Student: The target is a tail assembly chaperone with this sequence: MRGQINLSLSDGKVIPLRFCTWSLKRFCKLQGIGPTQIGDALSGEDALDAIINLVRSAAEYPFYKEGKMPDFKEVDVCDWIDDMGGISSDKFKDIMAALSDSMNSGIEQPQTTSTEDGEVKKN

The starting design is a 69-residue minibinder: NDDDNLSPETRLRIPAVNGATKFLVREVLKHHGKKKAVKFAEDLLGYIEPYMVKKAFRRLQDMVKRVLN

Backbone model:
Amino acid sequence: MRGQINLSLSDGKVIPLRFCTWSLKRFCKLQGIGPTQIGDALSGEDALDAIINLVRSAAEYPFYKEGKMPDFKEVDVCDWIDDMGGISSDKFKDIMAALSDSMNSGIEQPQTTSTEDGEVKKN
Amino acid sequence: NDDDNLSPETRLRIPAVNGATKFLVREVLKHHGKKKAVKFAEDLLGYIEPYMVKKAFRRLQDMVKRVLN
């Protein structure tokens, strides 16, 4: 599934994340911004808060999909980031990869370096 | 963003990837110095590259170079 990643915490807990249209919309709501401001928010003065809300929105998706309330708070998201080793960790790079993968809607096969291009006929 | 055949969903995600990448590289630069930030950025861009169209990825590389200069 595109944009999906499971975070495995050190205590064995697994946190499913989904980066999708819903989570991006939710991120904008949490940050109080519109879609045209997403890049600036994530690289600007409050970028740490934005990063936390980006992860939070992806973790909230499975709950809202099932008509439930999330069972975690913002501080828990911060704890997950710390548990994985922080924003410079390999696990956080996997989160960035999942976010990037969410841009590949409708594609069946992975596109490792093969996007040297010329093959993107359906986009 | 090229105005080629990118889906609306893809167009919304490029700014998010760009912004988050710049922030992460800047934080590593701030806390761990330039040598580690350059290595971190190369590794992170390697994780991202398979999922980006070529022109968008090159723009991201240029943005990261500016952060690291």

Where do they meet?

Tutor: The site is mostly helical. Binder helix 1 lies along nonpolar target residues including L24, L48, I87, M96 and M103, while helix 2 meets a more polar stretch around target K93, D94 and S100. Every structure here is a computed model, and every outcome a prediction drawn from it, not a measurement.

Student: What does the replacement Y47R do in binder helix 2?

Tutor: The modelled interface improves, and this mutant becomes the current lead. Tyrosine rests against target K93, D94 and A97. Arginine forms salt bridges with D90 and D94 and a hydrogen bond to the D90 backbone, which probably outweighs having the positive K93 nearby.

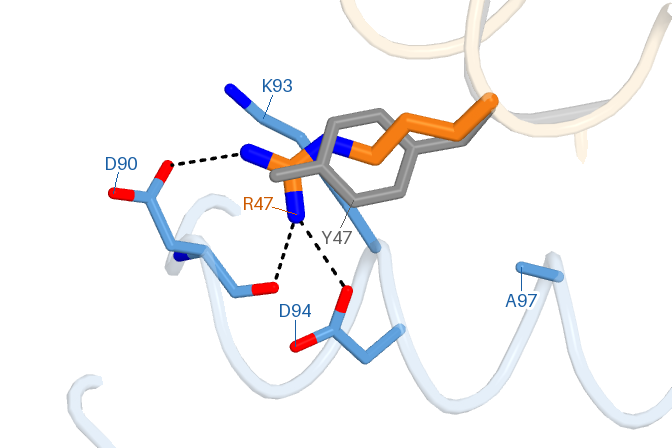
Y47R beside target D90, K93, D94 and A97, with the old side chain gray, the new one orange and target residues blue. Here and below, any dashes link polar atoms that lie close in one sampled model; the discussion ignores those that don't recur across predictions.

Student: And R13L, in helix 1?

Tutor: Predicted binding is about the same, so the current lead stays. Arginine touches target C20, S102 and M103 and hydrogen-bonds to T21 and S102. Leucine gives up those bonds and C20 but reaches target L24, perhaps an even trade.

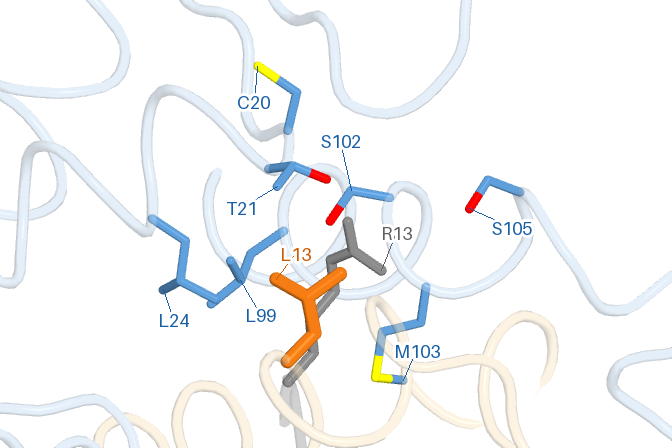
R13L with target C20, T21, L24, S102 and M103.

Student: What about F23K+Y51F?

Tutor: This pair is predicted to diminish binding greatly. In the current lead, F23 on helix 1 sits against target A47, L48 and I51, and Y51 on helix 2 against A97, S100 and D101. The mutant cannot be placed reliably, so its contacts are unknown. A charge in a nonpolar patch is a plausible cause, but neither replacement is tested alone.

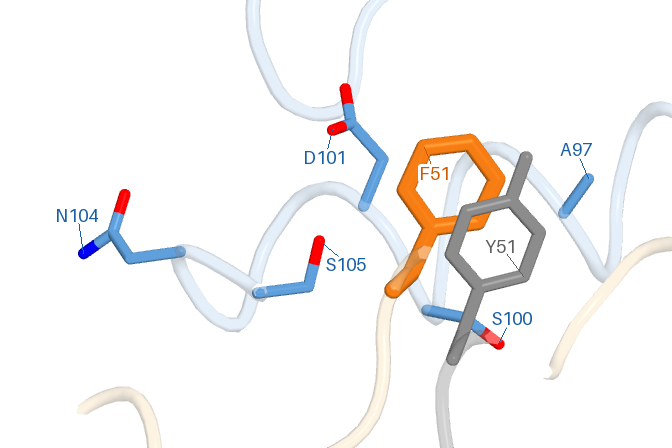
Y51F with target A97, S100, D101 and N104.

Student: How does R13W fare?

Tutor: It is predicted to boost binding and joins Y47R in the current lead. Tryptophan loses arginine's hydrogen bonds but spreads over target F19, C20, L24, L99 and S102, and binder L12 also gains contact with target L24. The broad ring seems to cover this largely nonpolar patch more fully than arginine or leucine.

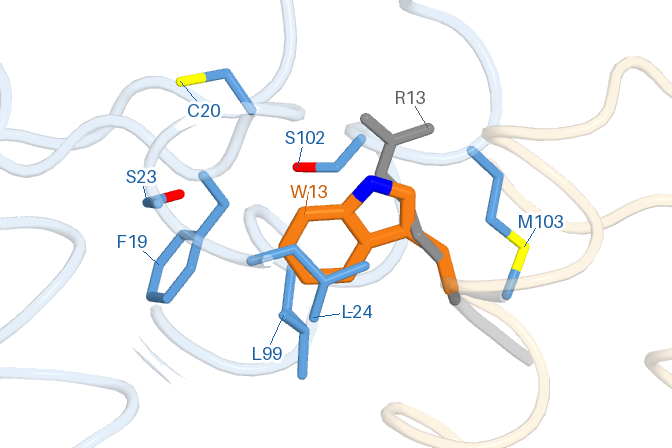
R13W among target F19, C20, L24, L99 and S102.

Student: What happens with L24W+I48T?

Tutor: The modelled interface deteriorates. On binder helix 1, tryptophan keeps leucine's contacts with target I87, F92 and M96, adding K93 and a hydrogen bond to the I87 backbone. On helix 2, threonine hydrogen-bonds to target S100, which isoleucine simply touches. Elsewhere the binder gains contacts at target S88 and loses some at S43, S100 and M103. It may be shifting, though either replacement could be responsible.

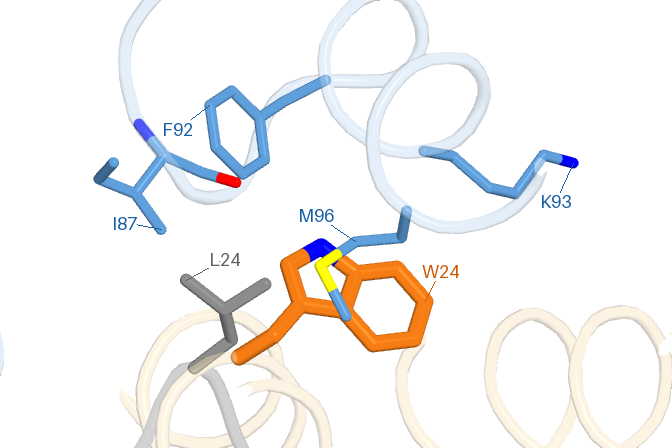
Binder L24W with target I87, F92, K93 and M96.

Student: And P15I+K36E?

Tutor: The modelled interface improves, and both enter the current lead. Proline in helix 1 only grazes target I38 and G39, whereas isoleucine settles against I38. Position 36 in helix 2 has no lasting target contact either way. Removing a proline may favor the helix, but the credit cannot be divided.

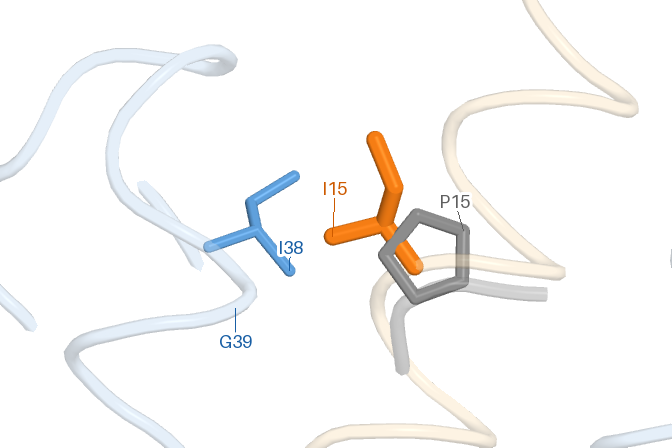
P15I beside target I38 and G39.

Student: What does I15Q do?

Tutor: It is predicted to boost binding further, so the current lead takes glutamine. Isoleucine's contact with target I38 gives way to light brushes with P35, T36, I38 and G39, which hardly explain the gain. Binder L12 now reaches I38, so the benefit may be indirect.

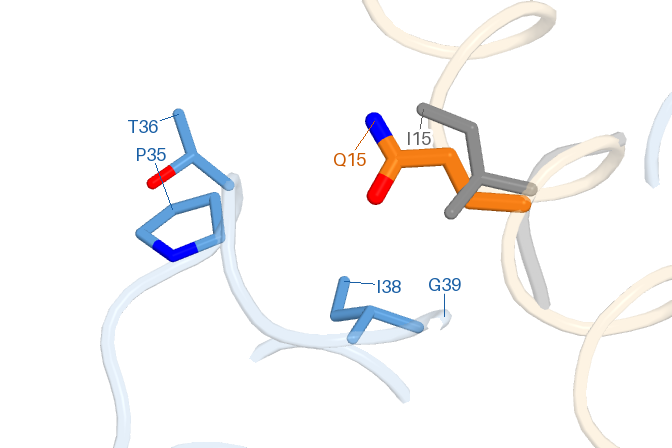
I15Q near target P35, T36, I38 and G39.

Student: How about E9L+R47K?

Tutor: Predicted binding holds level, and neither is kept. In helix 1, glutamate's hydrogen bond to target T21 becomes a faint leucine contact with T21 and L24. Lysine retains the salt bridge to target D94 but loses D90. Another positive side chain may suffice there, unless the replacements offset each other.

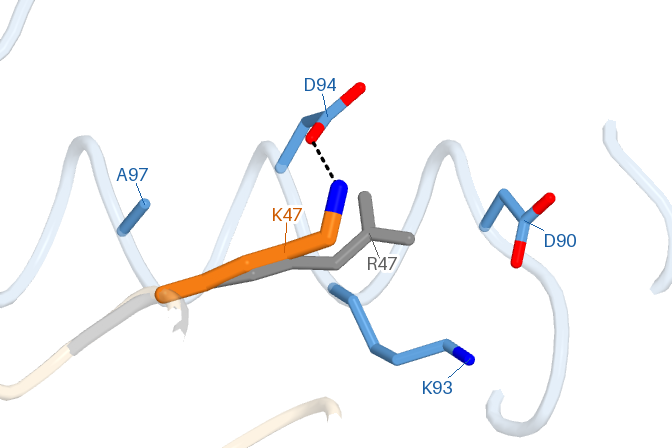
R47K with target D90, K93, D94 and A97.

Student: And Q15A?

Tutor: The modelled interface is about as good, and Q15 stays. Alanine just skims target G39, where glutamine makes its scattered light contacts. This suggests that glutamine's advantage over isoleucine does not depend on its amide.

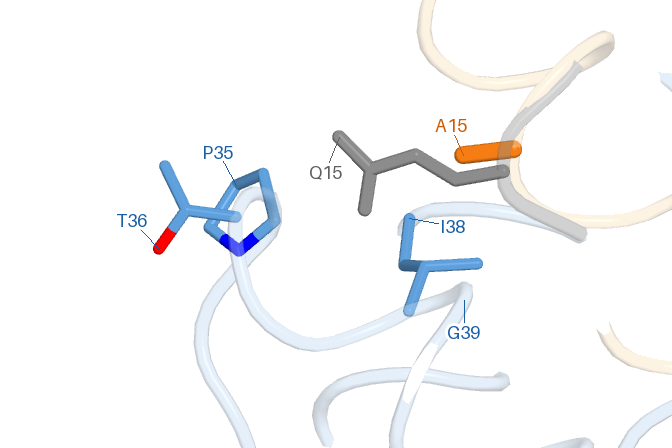
Q15A near target P35, T36, I38 and G39.

Student: What comes of T10E, in helix 1?

Tutor: The modelled interface deteriorates sharply. Threonine hydrogen-bonds to the backbone of target M103, while glutamate merely lies against that residue. A hydroxyl can donate a hydrogen bond and a carboxylate cannot, which may explain the loss.

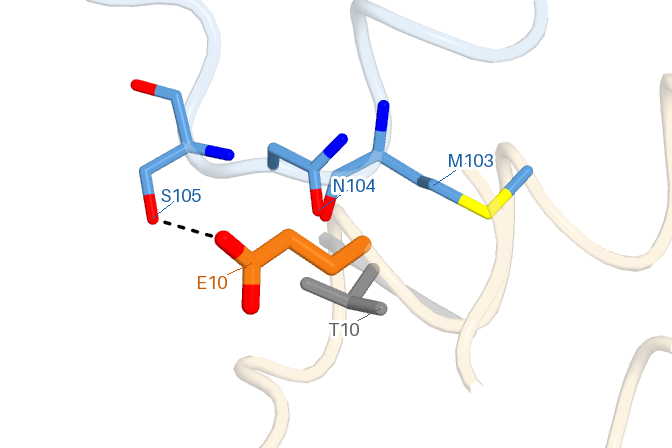
T10E beside target M103, N104 and S105.

Student: And D43N, in helix 2?

Tutor: It is predicted to diminish binding. Asparagine still touches target K93, but a hydrogen bond replaces aspartate's salt bridge. The charge pairing is apparently worth more than relief from the like charge of target D90.

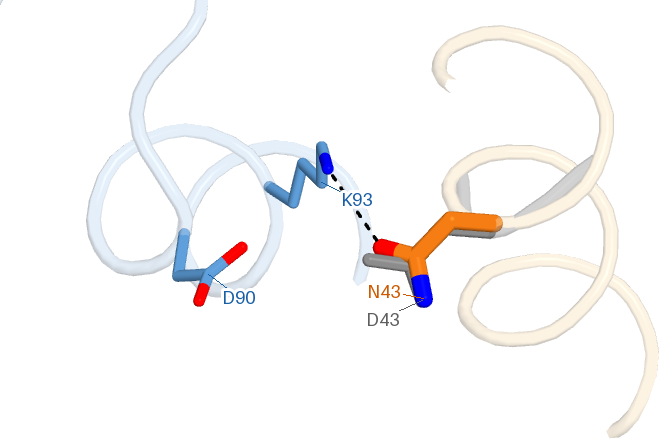
D43N with target D90 and K93.

Student: What about W13M?

Tutor: Little changes in predicted binding, and the current lead keeps tryptophan. Methionine loses target F19 and L99 but holds C20, L24, S102 and M103. Spanning both C20 and L24 may be what matters, since arginine and leucine each miss one of them.

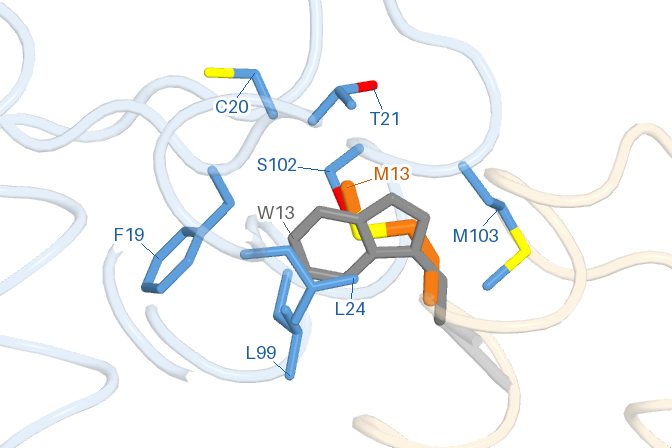
W13M among target F19, C20, L24, L99, S102 and M103.

Student: How does V17M do, further along helix 1?

Tutor: The modelled interface deteriorates. Methionine keeps valine's contacts with target L99 and S100 and adds M96 and M103, so the contacts alone do not explain it. The longer side chain may crowd a space that suits valine.

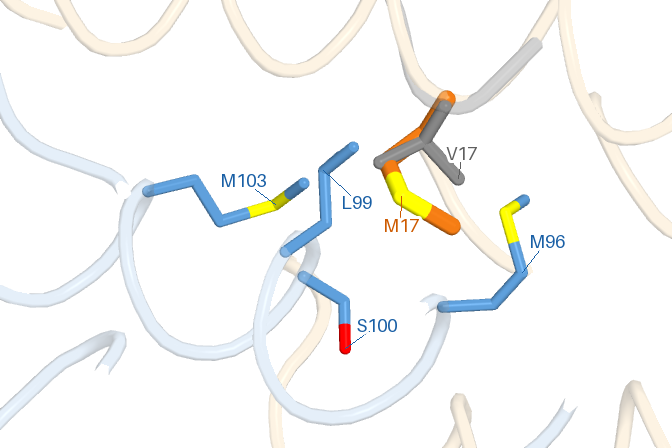
V17M with target M96, L99, S100 and M103.

Student: And E9D+F40A?

Tutor: Together they are predicted to diminish binding severely. Aspartate preserves the hydrogen bond to target T21. On helix 2, phenylalanine lies against target S88 and K93, but alanine scarcely reaches K93. Binder L24 also loses target M96, and binder Y51 loses A97. The missing ring is the likelier cause, although no mutant isolates it.

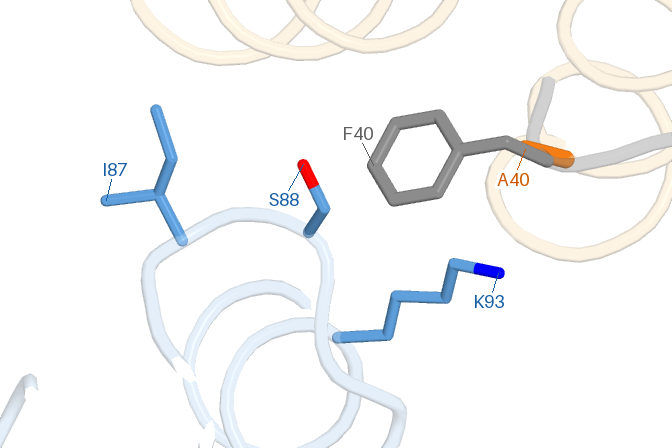
F40A beside target I87, S88 and K93.

Student: What does A16I+R47W give?

Tutor: The modelled interface deteriorates with this pair. On helix 1, isoleucine engages target I38, L42 and L54, where alanine makes only glancing contact, while binder K22 loses target S43. Tryptophan touches target D90, K93 and D94 and hydrogen-bonds to D94, but lacks arginine's salt bridges. Lost charge, added bulk or both could be at fault.

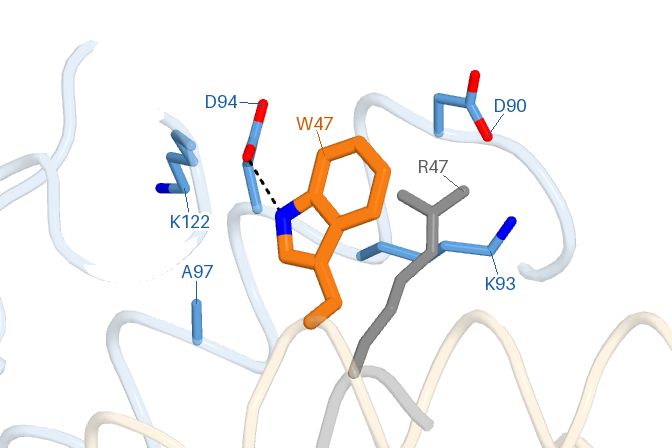
R47W with target D90, K93, D94 and A97.

Student: How about D43Y+R47Q?

Tutor: These are predicted to diminish binding greatly. No dependable arrangement of the complex emerges, so there are no new contacts to read. Neutral side chains cannot keep the salt bridges to target K93, D90 and D94, a likely reason, though each replacement's share is unknown.

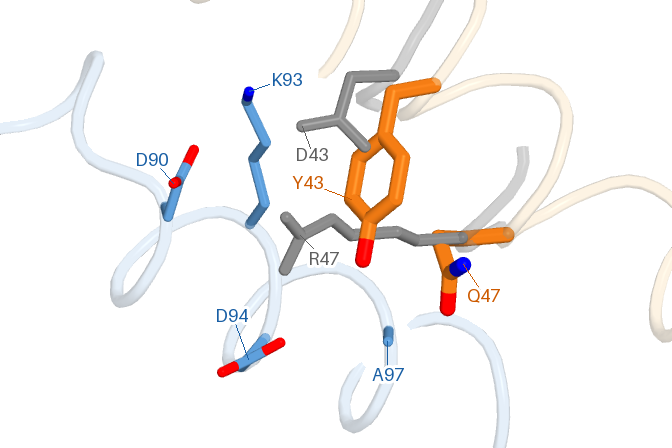
D43Y+R47Q with target D90, K93, D94 and A97.

Student: And E42K, in helix 2?

Tutor: Predicted binding is essentially unchanged, so the current lead stands. Neither side chain makes sustained contact with the target, which probably explains why reversing the charge is tolerated. Binder Q15 gains a hydrogen bond to the backbone of target G39, without evident benefit.

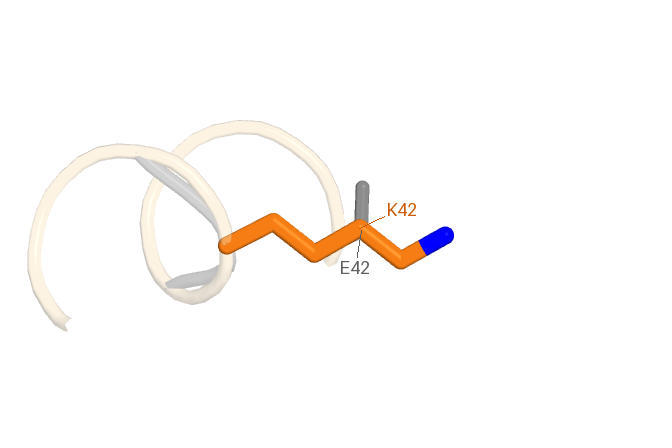
E42K, with the old binder laid onto the new pose and no target residue close enough to draw.

Student: What happens with W13F+A20F?

Tutor: The modelled interface deteriorates badly. F13 touches the same target residues as tryptophan. F20, also on helix 1, extends beyond alanine's contact with target M96 to I51, L54 and F92, while binder L12 loses target L24 and binder F23 loses L48. The ring at position 20 may wedge the surfaces apart, but W13F cannot be ruled out.

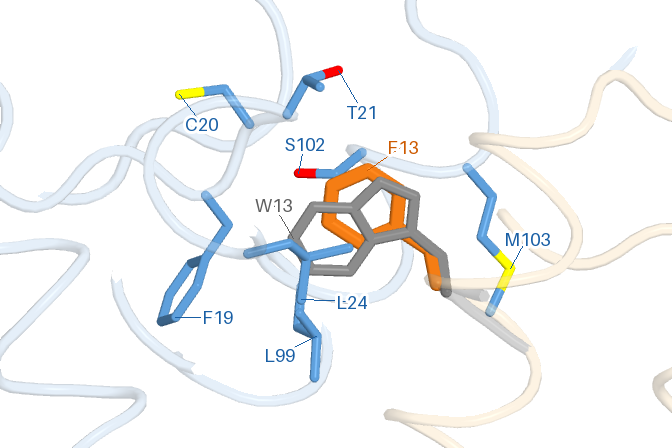
W13F among target F19, C20, L24, L99, S102 and M103.

Student: Which design is best overall?

Tutor: The one carrying R13W+P15Q+K36E+Y47R. Its predicted binding is far better than the start's, and its interface is modelled with confidence. Its sequence is: NDDDNLSPETRLWIQAVNGATKFLVREVLKHHGKKEAVKFAEDLLGRIEPYMVKKAFRRLQDMVKRVLN

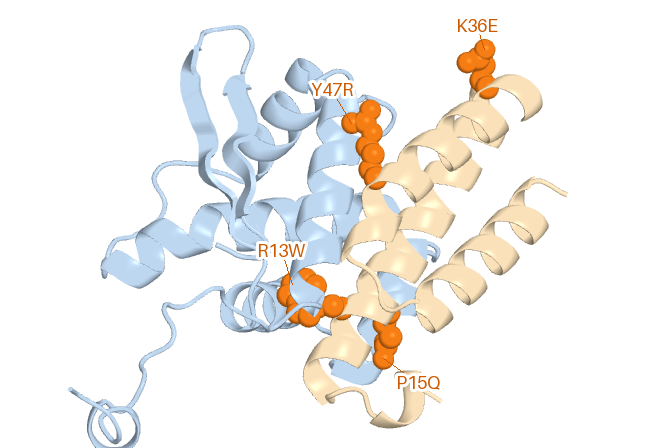
The final complex, with the target pale blue, the binder pale orange and the side chains of R13W+P15Q+K36E+Y47R as orange spheres.

Student: So what does this target want from a binder?

Tutor: On binder helix 1, the predictions favor a large nonpolar side chain at 13, tryptophan or methionine, spanning target C20 and L24. They also favor threonine at 10 for the target M103 backbone, compact valine at 17, and glutamine or alanine at 15. On helix 2 they favor complementary charges: aspartate at 43 for target K93, and arginine, or perhaps lysine, at 47 for the acidic patch around target D94.

Binder F23 and F40 look worth keeping, and extra bulk at binder positions 16, 20 and 24 looks risky, although that evidence comes from paired replacements. The predictions argue against glutamate at 10, neutralizing the salt bridges, or enlarging a side chain just because it would touch more of the target.